User: Which surface of the target does this binder cover? The target is the molybdenum cofactor biosynthesis protein MoaE, and the binder is a 71-residue minibinder.

Target sequence: MLKTKENHVKSGIYKKGEVDLGSIIKAIKEKPNILKAGSIHTFTGIVRNSSMDGKPVVSMKIDAYDDLANKSIEKICKELKKEAGIIDVMIAHLKGDFDLSDDLVYVVVASAHKKEGFDTVSKAVEMYKKEIAVWKREDFIDGTSEWIH

Starting binder sequence: MTFQELKYLFMFIGRMEGLNPNPDDEEVEELLKEYTAERNEKGSIVLTYKKTGKKHIFTPDAIKFANKLFQ

The predicted pose of the binder on its target:
């Protein structure tokens, strides 16, 4: 990370390793509007060792149409920042090759009070999963792969 | 399941596996000679590579996403 007066971490699609939760929280806290916030709420998506159907997962690959995904992420964050008491919303979704327990996505919400922050994190998770141009390939031990969105 | 649905699924495979991510119809027709394609009871499309038996399973949400993305 460059040592500058401003942190330029933004919402969007990143390769695995380009961003972490700490850098996102730092970016939010460096903005002047953080003075209005009373809490920060986060969701970190990670690789489970099982699929939704209970099949054992050994690895995952994630890809994105970056331009489309970035536009959707920007739209989601912009809309959610209009919610009462919401100070900032950032979403960083990772792409690449993942092992079990690796981080896949960070959602971070700064809010004036805790209730709207929890509610907005939940909304953000629902929206990004549905709307951004990201897909995942879960790999199983038998060589079968399952493609999910 | 339609030819167009299968084409979109091969676009995902191509992109993810470093192959052609934008096959034309002729390339898709050749690919379909190498795979069996079926829809299972859950609505997933299962592409099985004939030579090895390796399966690519596309969930209904992945299929819907592909259709929305490429149409």
């Amino acid at each position: 990370m460059l040592k500058t007066k401003e942190n330029h971490v933004k919402s969007g699609i990143y390769k695995k390793g380009e961003v972490d939760l700490g850098s996102i929280i730092k970016a939010i806290k460096e903005k002047p509007n953080i003075l209005k916030a009373g809490s920060i709420h986060t969701f970190t998506g990670i690789v489970r060792n099982s699929s939704m159907d209970g099949k054992p997962v050994v690895s995952m690959k994630i890809d994105a149409y970056d331009d489309l995904a970035n536009k959707s992420i920007e739209k989601i964050c912009k809309e959610l920042k209009k919610e009462a008491g919401i100070i900032d919303v950032m979403i960083a979704h990772l792409k690449g090759d993942f092992d079990l327990s690796d981080d896949l996505v960070y959602v971070v919400v700064a809010s004036a009070h805790k209730k709207e922050g929890f509610d907005t994190v939940s909304k953000a998770v629902e929206m990004y999963k549905k709307e951004i141009a990201v897909w995942k390939r879960e790999d199983f031990i038998d060589g079968t792969s399952e493609w999910i969105h | 399941m339609t030819f167009q649905e299968l084409k979109y699924l091969f676009m995902f495979i191509g992109r993810m596996e470093g192959l052609n991510p934008n096959p034309d119809d002729e390339e898709v027709e050749e690919l379909l000679k190498e795979y069996t394609a079926e829809r299972n009871e859950k609505g997933s499309i299962v592409l099985t590579y004939k030579k090895t038996g390796k399966k690519h399973i596309f969930t209904p949400d992945a299929i819907k996403f592909a259709n929305k993305l490429f149409q």

Reply: It covers a patch of strands and loops, mainly target residues K61 to Y65, A133 to R137 and T144 to H149. The binder's third strand pairs with the target's backbone at S145 and W147, while its first and third helices lie against target W135, Y65 and their neighbours. Every structure and effect described here comes from prediction, with no binding measurements behind it.

User: What does I13K do in the binder's first helix?

Reply: Computed binding goes up, and this becomes the best design so far. Lysine rests against target W147 as isoleucine does, which its long hydrocarbon stem allows. Binder E17 gains contact with that ring, while binder F12 and H56 lose theirs, including a hydrogen bond from H56. The contacts are rearranged without clearly explaining the gain.

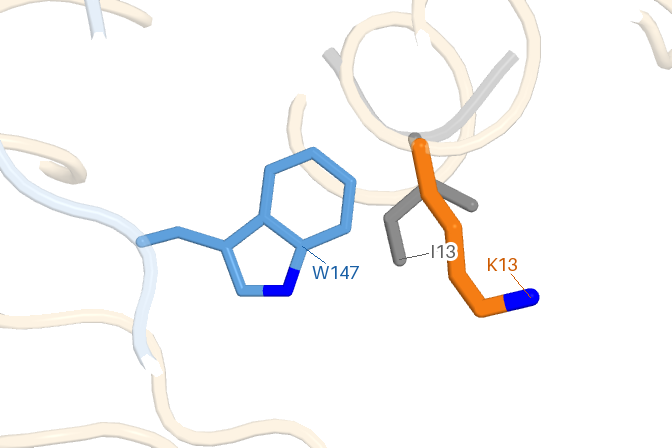
Binder change I13K beside target W147, with the old side chain in gray, the new one in orange and target residues in blue. Dashes in these pictures mark polar contacts in a single prediction; some don't hold up in repeat predictions, and the text doesn't count them.

User: And K55F, in the binder's third strand?

Reply: That design is predicted to bind more weakly, so lysine stays. Either residue makes a backbone hydrogen bond to target S145. Phenylalanine adds contact with target T144, and binder H56 gains hydrogen bonds to target S145 and W147, but binder I57 loses its contact with T144. The bulky ring may be disturbing how the strand sits.

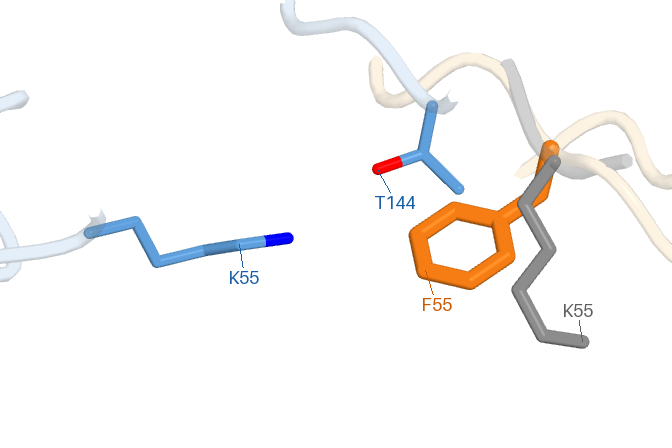
Binder change K55F, shown with the target's own K55 and T144.

User: What about D61N, in the binder's third helix?

Reply: Computed binding is essentially unchanged, and the change is not kept. Aspartate and asparagine both only graze target H149, so the charge here probably matters little to the interface.

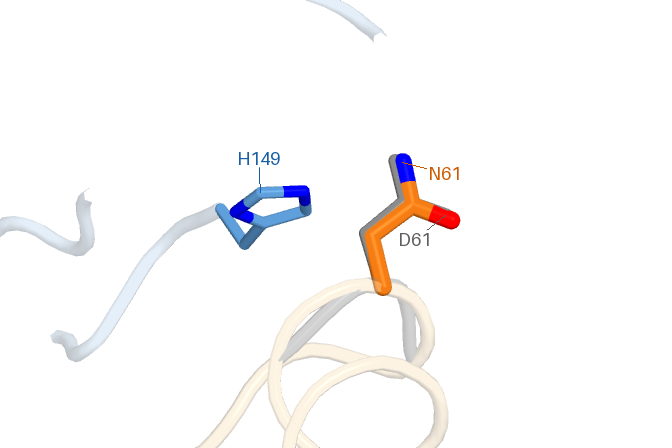
Binder change D61N near target H149.

User: How does T59I fare, in the loop after the binder's third strand?

Reply: It is predicted to bind about as tightly, and threonine stays. Both residues lie against target E146 and I148 and make a backbone hydrogen bond to W147. Isoleucine lacks the hydroxyl that also bonds to the W147 backbone, so that bond seems dispensable, or is offset by the larger nonpolar surface.

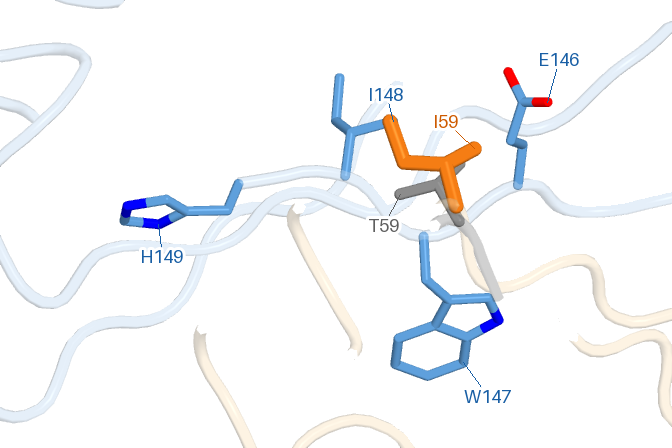
Binder change T59I with target E146, W147, I148 and H149.

User: What happens with F58Y, in the binder's third strand?

Reply: Computed binding goes down, so the change is dropped. Tyrosine still meets target W147, but binder K13 and E17 come away from that ring, and E17 loses its salt bridge to target R137. Binder F65 and L69 gain contacts with target I132 and W135, respectively. The added hydroxyl may be hard to accommodate, nudging the first helix out of place.

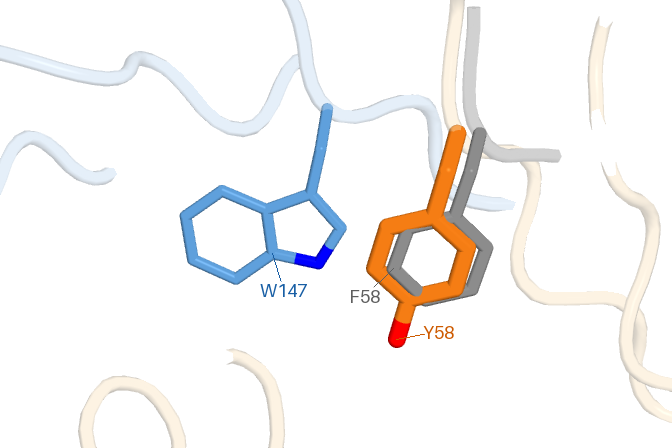
Binder change F58Y beside target W147.

User: And F65I, in the binder's third helix?

Reply: This design is predicted to bind far more weakly and is set aside. Phenylalanine spans target A133, W135 and H149, whereas isoleucine reaches only H149. Binder E17 also loses touch with target W147. A broad, flat ring apparently covers this patch in a way that a shorter, branched side chain cannot, although both are hydrophobic.

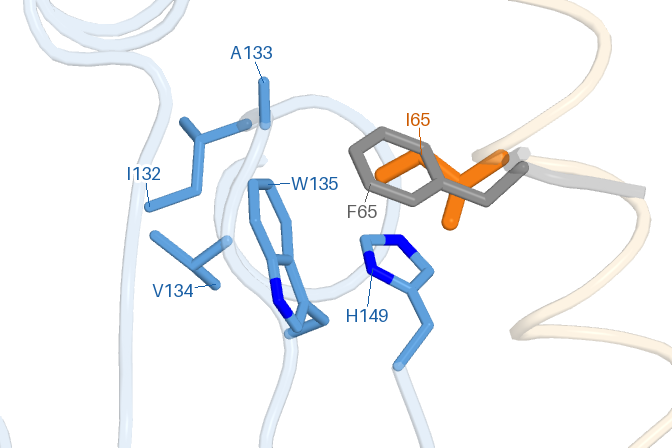
Binder change F65I with target I132, A133, V134, W135 and H149.

User: What does R15N do in the binder's first helix?

Reply: Computed binding goes down sharply, and arginine stays. Arginine forms a salt bridge with target D63, lies against Y65 and donates a hydrogen bond to the A64 backbone. With asparagine the binder adopts a different pose, in which this residue touches target W135 and bonds to the V134 backbone. Arginine's reach and positive charge probably help fix the binder's orientation.

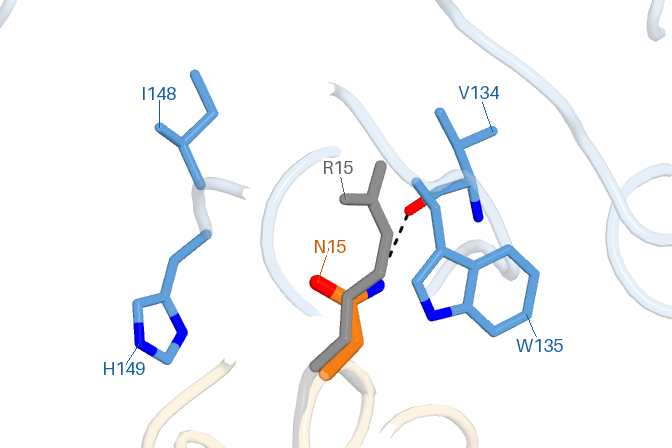
Binder change R15N, with the old binder laid onto the new pose, near target V134, W135, I148 and H149.

User: How about H56D, in the binder's third strand?

Reply: It is predicted to bind more tightly, making it the best design so far, together with I13K. Histidine here only brushes target S145 and W147. Aspartate sits against W147 and forms a hydrogen bond with it, plausibly because a carboxylate is a good acceptor for the tryptophan ring's NH. Binder K54 also gains a hydrogen bond to target S145, suggesting a better seated strand.

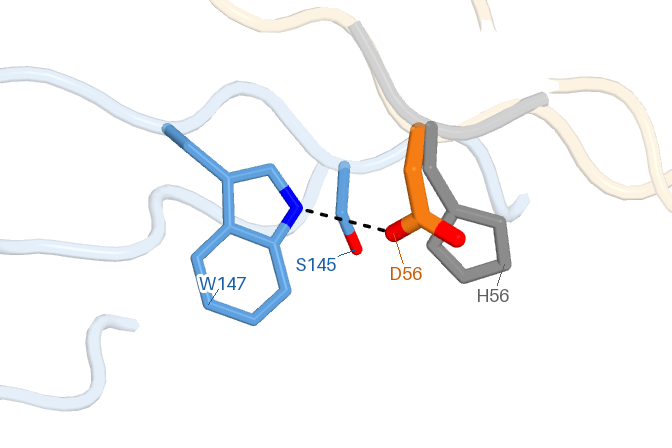
Binder change H56D with target S145 and W147.

User: What comes of M16E, in the binder's first helix?

Reply: Computed binding goes down by a large margin, so methionine remains. It nestles among target K61, D63, W135, R137 and W147. Glutamate forms a salt bridge with K61, but loses W135 and R137 and brings its negative charge close to D63. The bridge from binder E17 to target R137 and the hydrogen bond from binder D56 to target W147 also disappear. Despite its charged rim, this pocket seems to suit a flexible, nonpolar side chain.

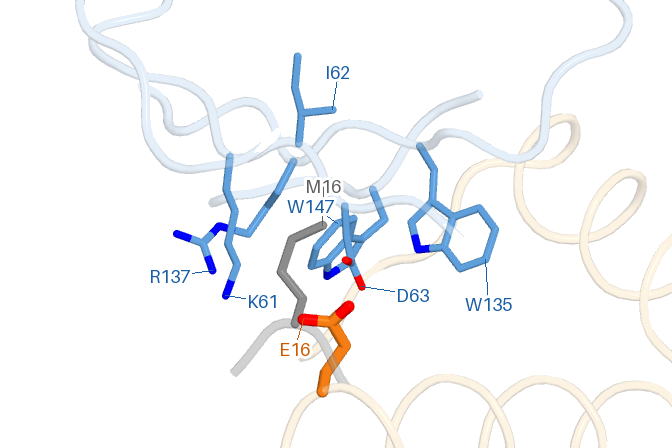
Binder change M16E among target K61, I62, D63, W135, R137 and W147.

User: And K55L, in the binder's third strand?

Reply: Computed binding holds about level, and the change is not carried forward. Leucine keeps the backbone bond to target S145 and adds contact with T144. Phenylalanine also reaches T144, so touching it from here seems to offer little. Unlike phenylalanine, leucine leaves binder I57 against T144, which may be why it is tolerated.

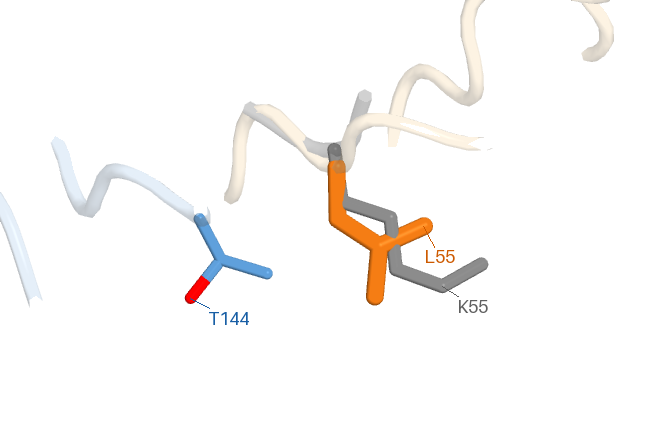
Binder change K55L beside target T144.

User: What does K54Y do, next door on that binder strand?

Reply: The design is predicted to bind more weakly, so lysine is retained. Tyrosine keeps the hydrogen bond to target S145 and spreads over G143, T144 and S145. Binder K55 also gains a backbone bond to target G143 and contact with T144. These additions do not explain the decline, and show that more contact need not improve a prediction.

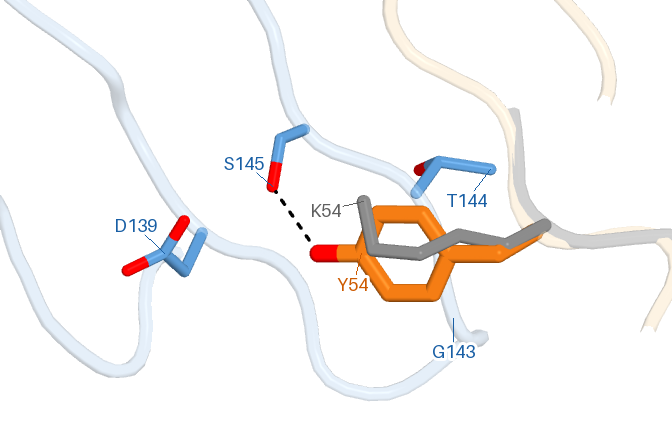
Binder change K54Y with target D139, G143, T144 and S145.

User: How does K13S fare in the binder's first helix?

Reply: Computed binding goes down, and K13 stays. Serine still touches target W147, so no lost partner accounts for the result. It may simply offer the ring less hydrocarbon surface than lysine or isoleucine, and it is also less favorable in a helix.

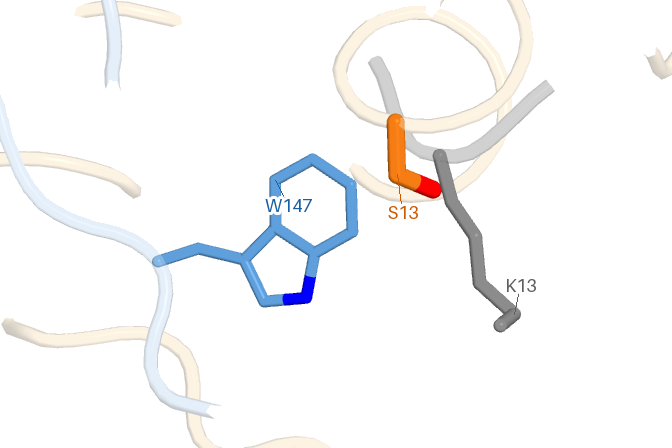
Binder change K13S beside target W147.

User: What about E17L, a turn further along that binder helix?

Reply: Weaker binding is predicted, and the change is discarded. Glutamate pairs with the positive charge of target R137 and rests against W147. Leucine only skims R137 and no longer meets W147. Losing the salt bridge without gaining a nonpolar contact is the likely cost.

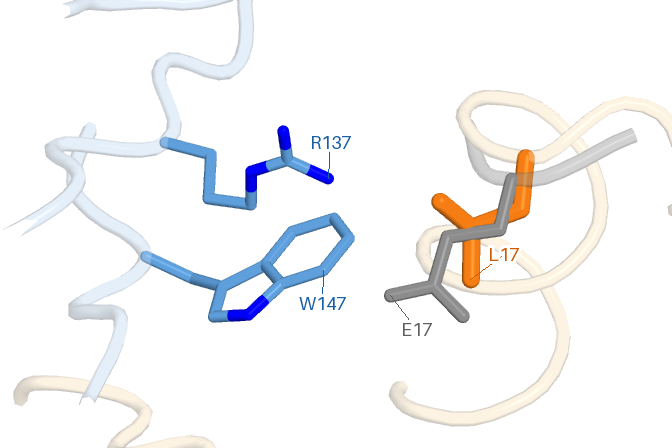
Binder change E17L with target R137 and W147.

User: And A62M, in the binder's third helix?

Reply: Computed binding goes up, and this is now the best design so far, carrying I13K and H56D as well. Alanine touches only target I148. Methionine keeps that contact and extends to W135 and W147. Its long, flexible side chain probably fills space that alanine leaves empty beside the tryptophans.

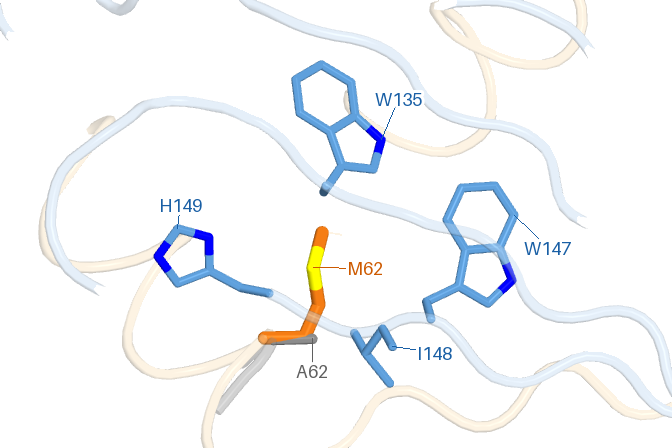
Binder change A62M with target W135, W147, I148 and H149.

User: What happens with F12D, in the binder's first helix?

Reply: It is predicted to bind much more weakly, so phenylalanine stays. That ring lies against target Y65 and W135. With aspartate, the prediction finds no reliable placement for the binder, so there are no new contacts to interpret. A short, charged side chain is probably costly to bury against this aromatic surface.

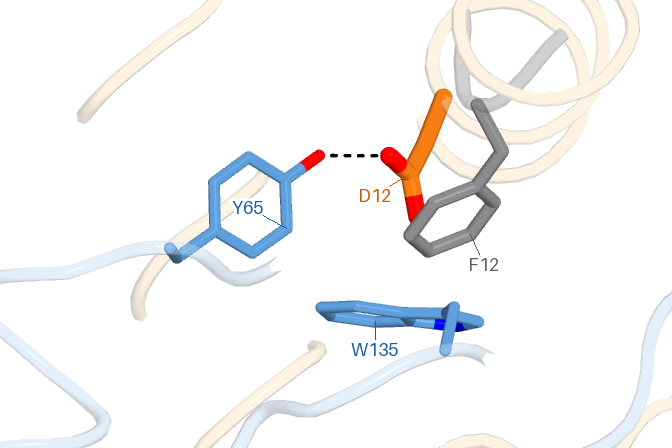
Binder change F12D with target Y65 and W135.

User: And F12I, at the same binder position?

Reply: Computed binding hardly moves, and the change is not adopted. Isoleucine keeps contact with target W135 and trades Y65 for W147. Taken with the aspartate result, this suggests that the position needs hydrophobic bulk, which need not be aromatic.

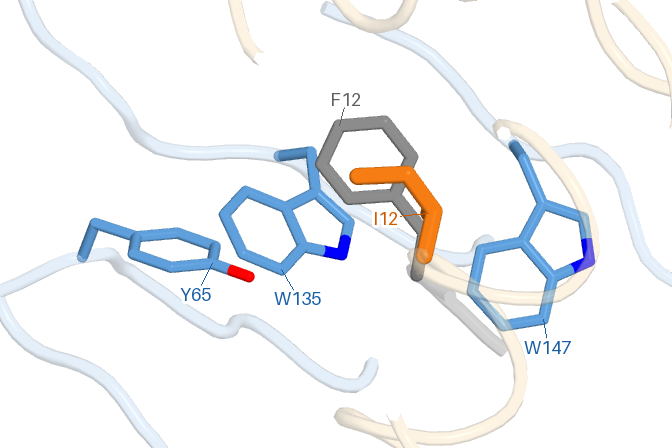
Binder change F12I with target Y65, W135 and W147.

User: What does K13I do, putting the starting residue back in the binder?

Reply: The design is predicted to bind about equally well, so lysine stays. Both residues touch target W147. With isoleucine, binder F12 shifts from target Y65 to W147, and binder D56 no longer rests against W147. Lysine's earlier advantage does not show with H56D and A62M present, so it may depend on the surrounding residues.

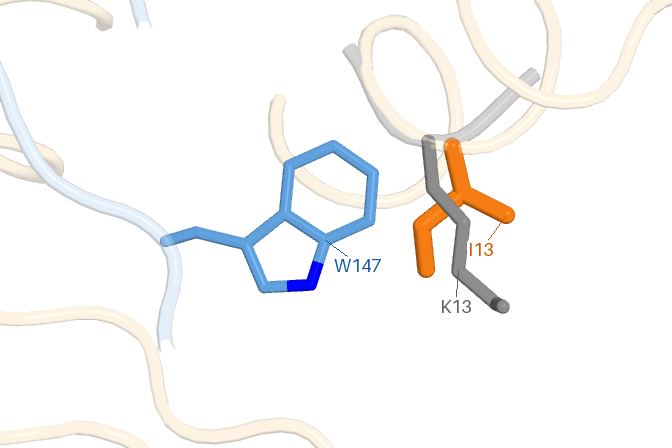
Binder change K13I beside target W147.

User: Which design comes out best overall?

Reply: The one combining I13K, H56D and A62M. It is predicted to bind far more tightly than the starting design, and its interface is modelled with confidence.

Final binder sequence: MTFQELKYLFMFKGRMEGLNPNPDDEEVEELLKEYTAERNEKGSIVLTYKKTGKKDIFTPDMIKFANKLFQ

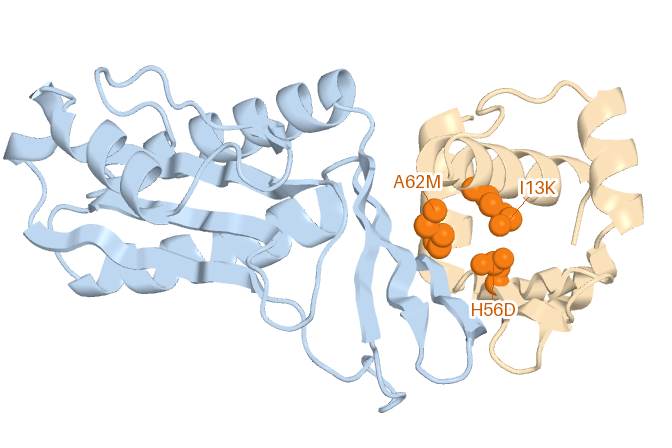
The whole final complex, with the target in pale blue, the binder in pale orange and the side chains that differ from the start as orange spheres.

User: So what does this target want from a binder?

Reply: The predictions favor nonpolar cover for target W135 and W147. On the binder, that means a bulky hydrophobic residue at 12, methionine at 16 and 62, and phenylalanine at 58 and 65. Lysine or isoleucine suits binder position 13.

Around that core, they favor arginine at binder position 15 for target D63 and the A64 backbone, glutamate at 17 for target R137, and aspartate at 56 for a hydrogen bond to target W147. Binder residues 55, 57 and 59 hold the backbone pairing with target S145 and W147. There is some latitude in the binder, with leucine tolerated at 55, isoleucine at 59 and asparagine at 61.

The binder changes that the predictions disfavor are acidic residues at 12 or 16, shorter side chains at 15 or 65, serine at 13, leucine at 17, an added hydroxyl at 58, and aromatic rings at 54 or 55.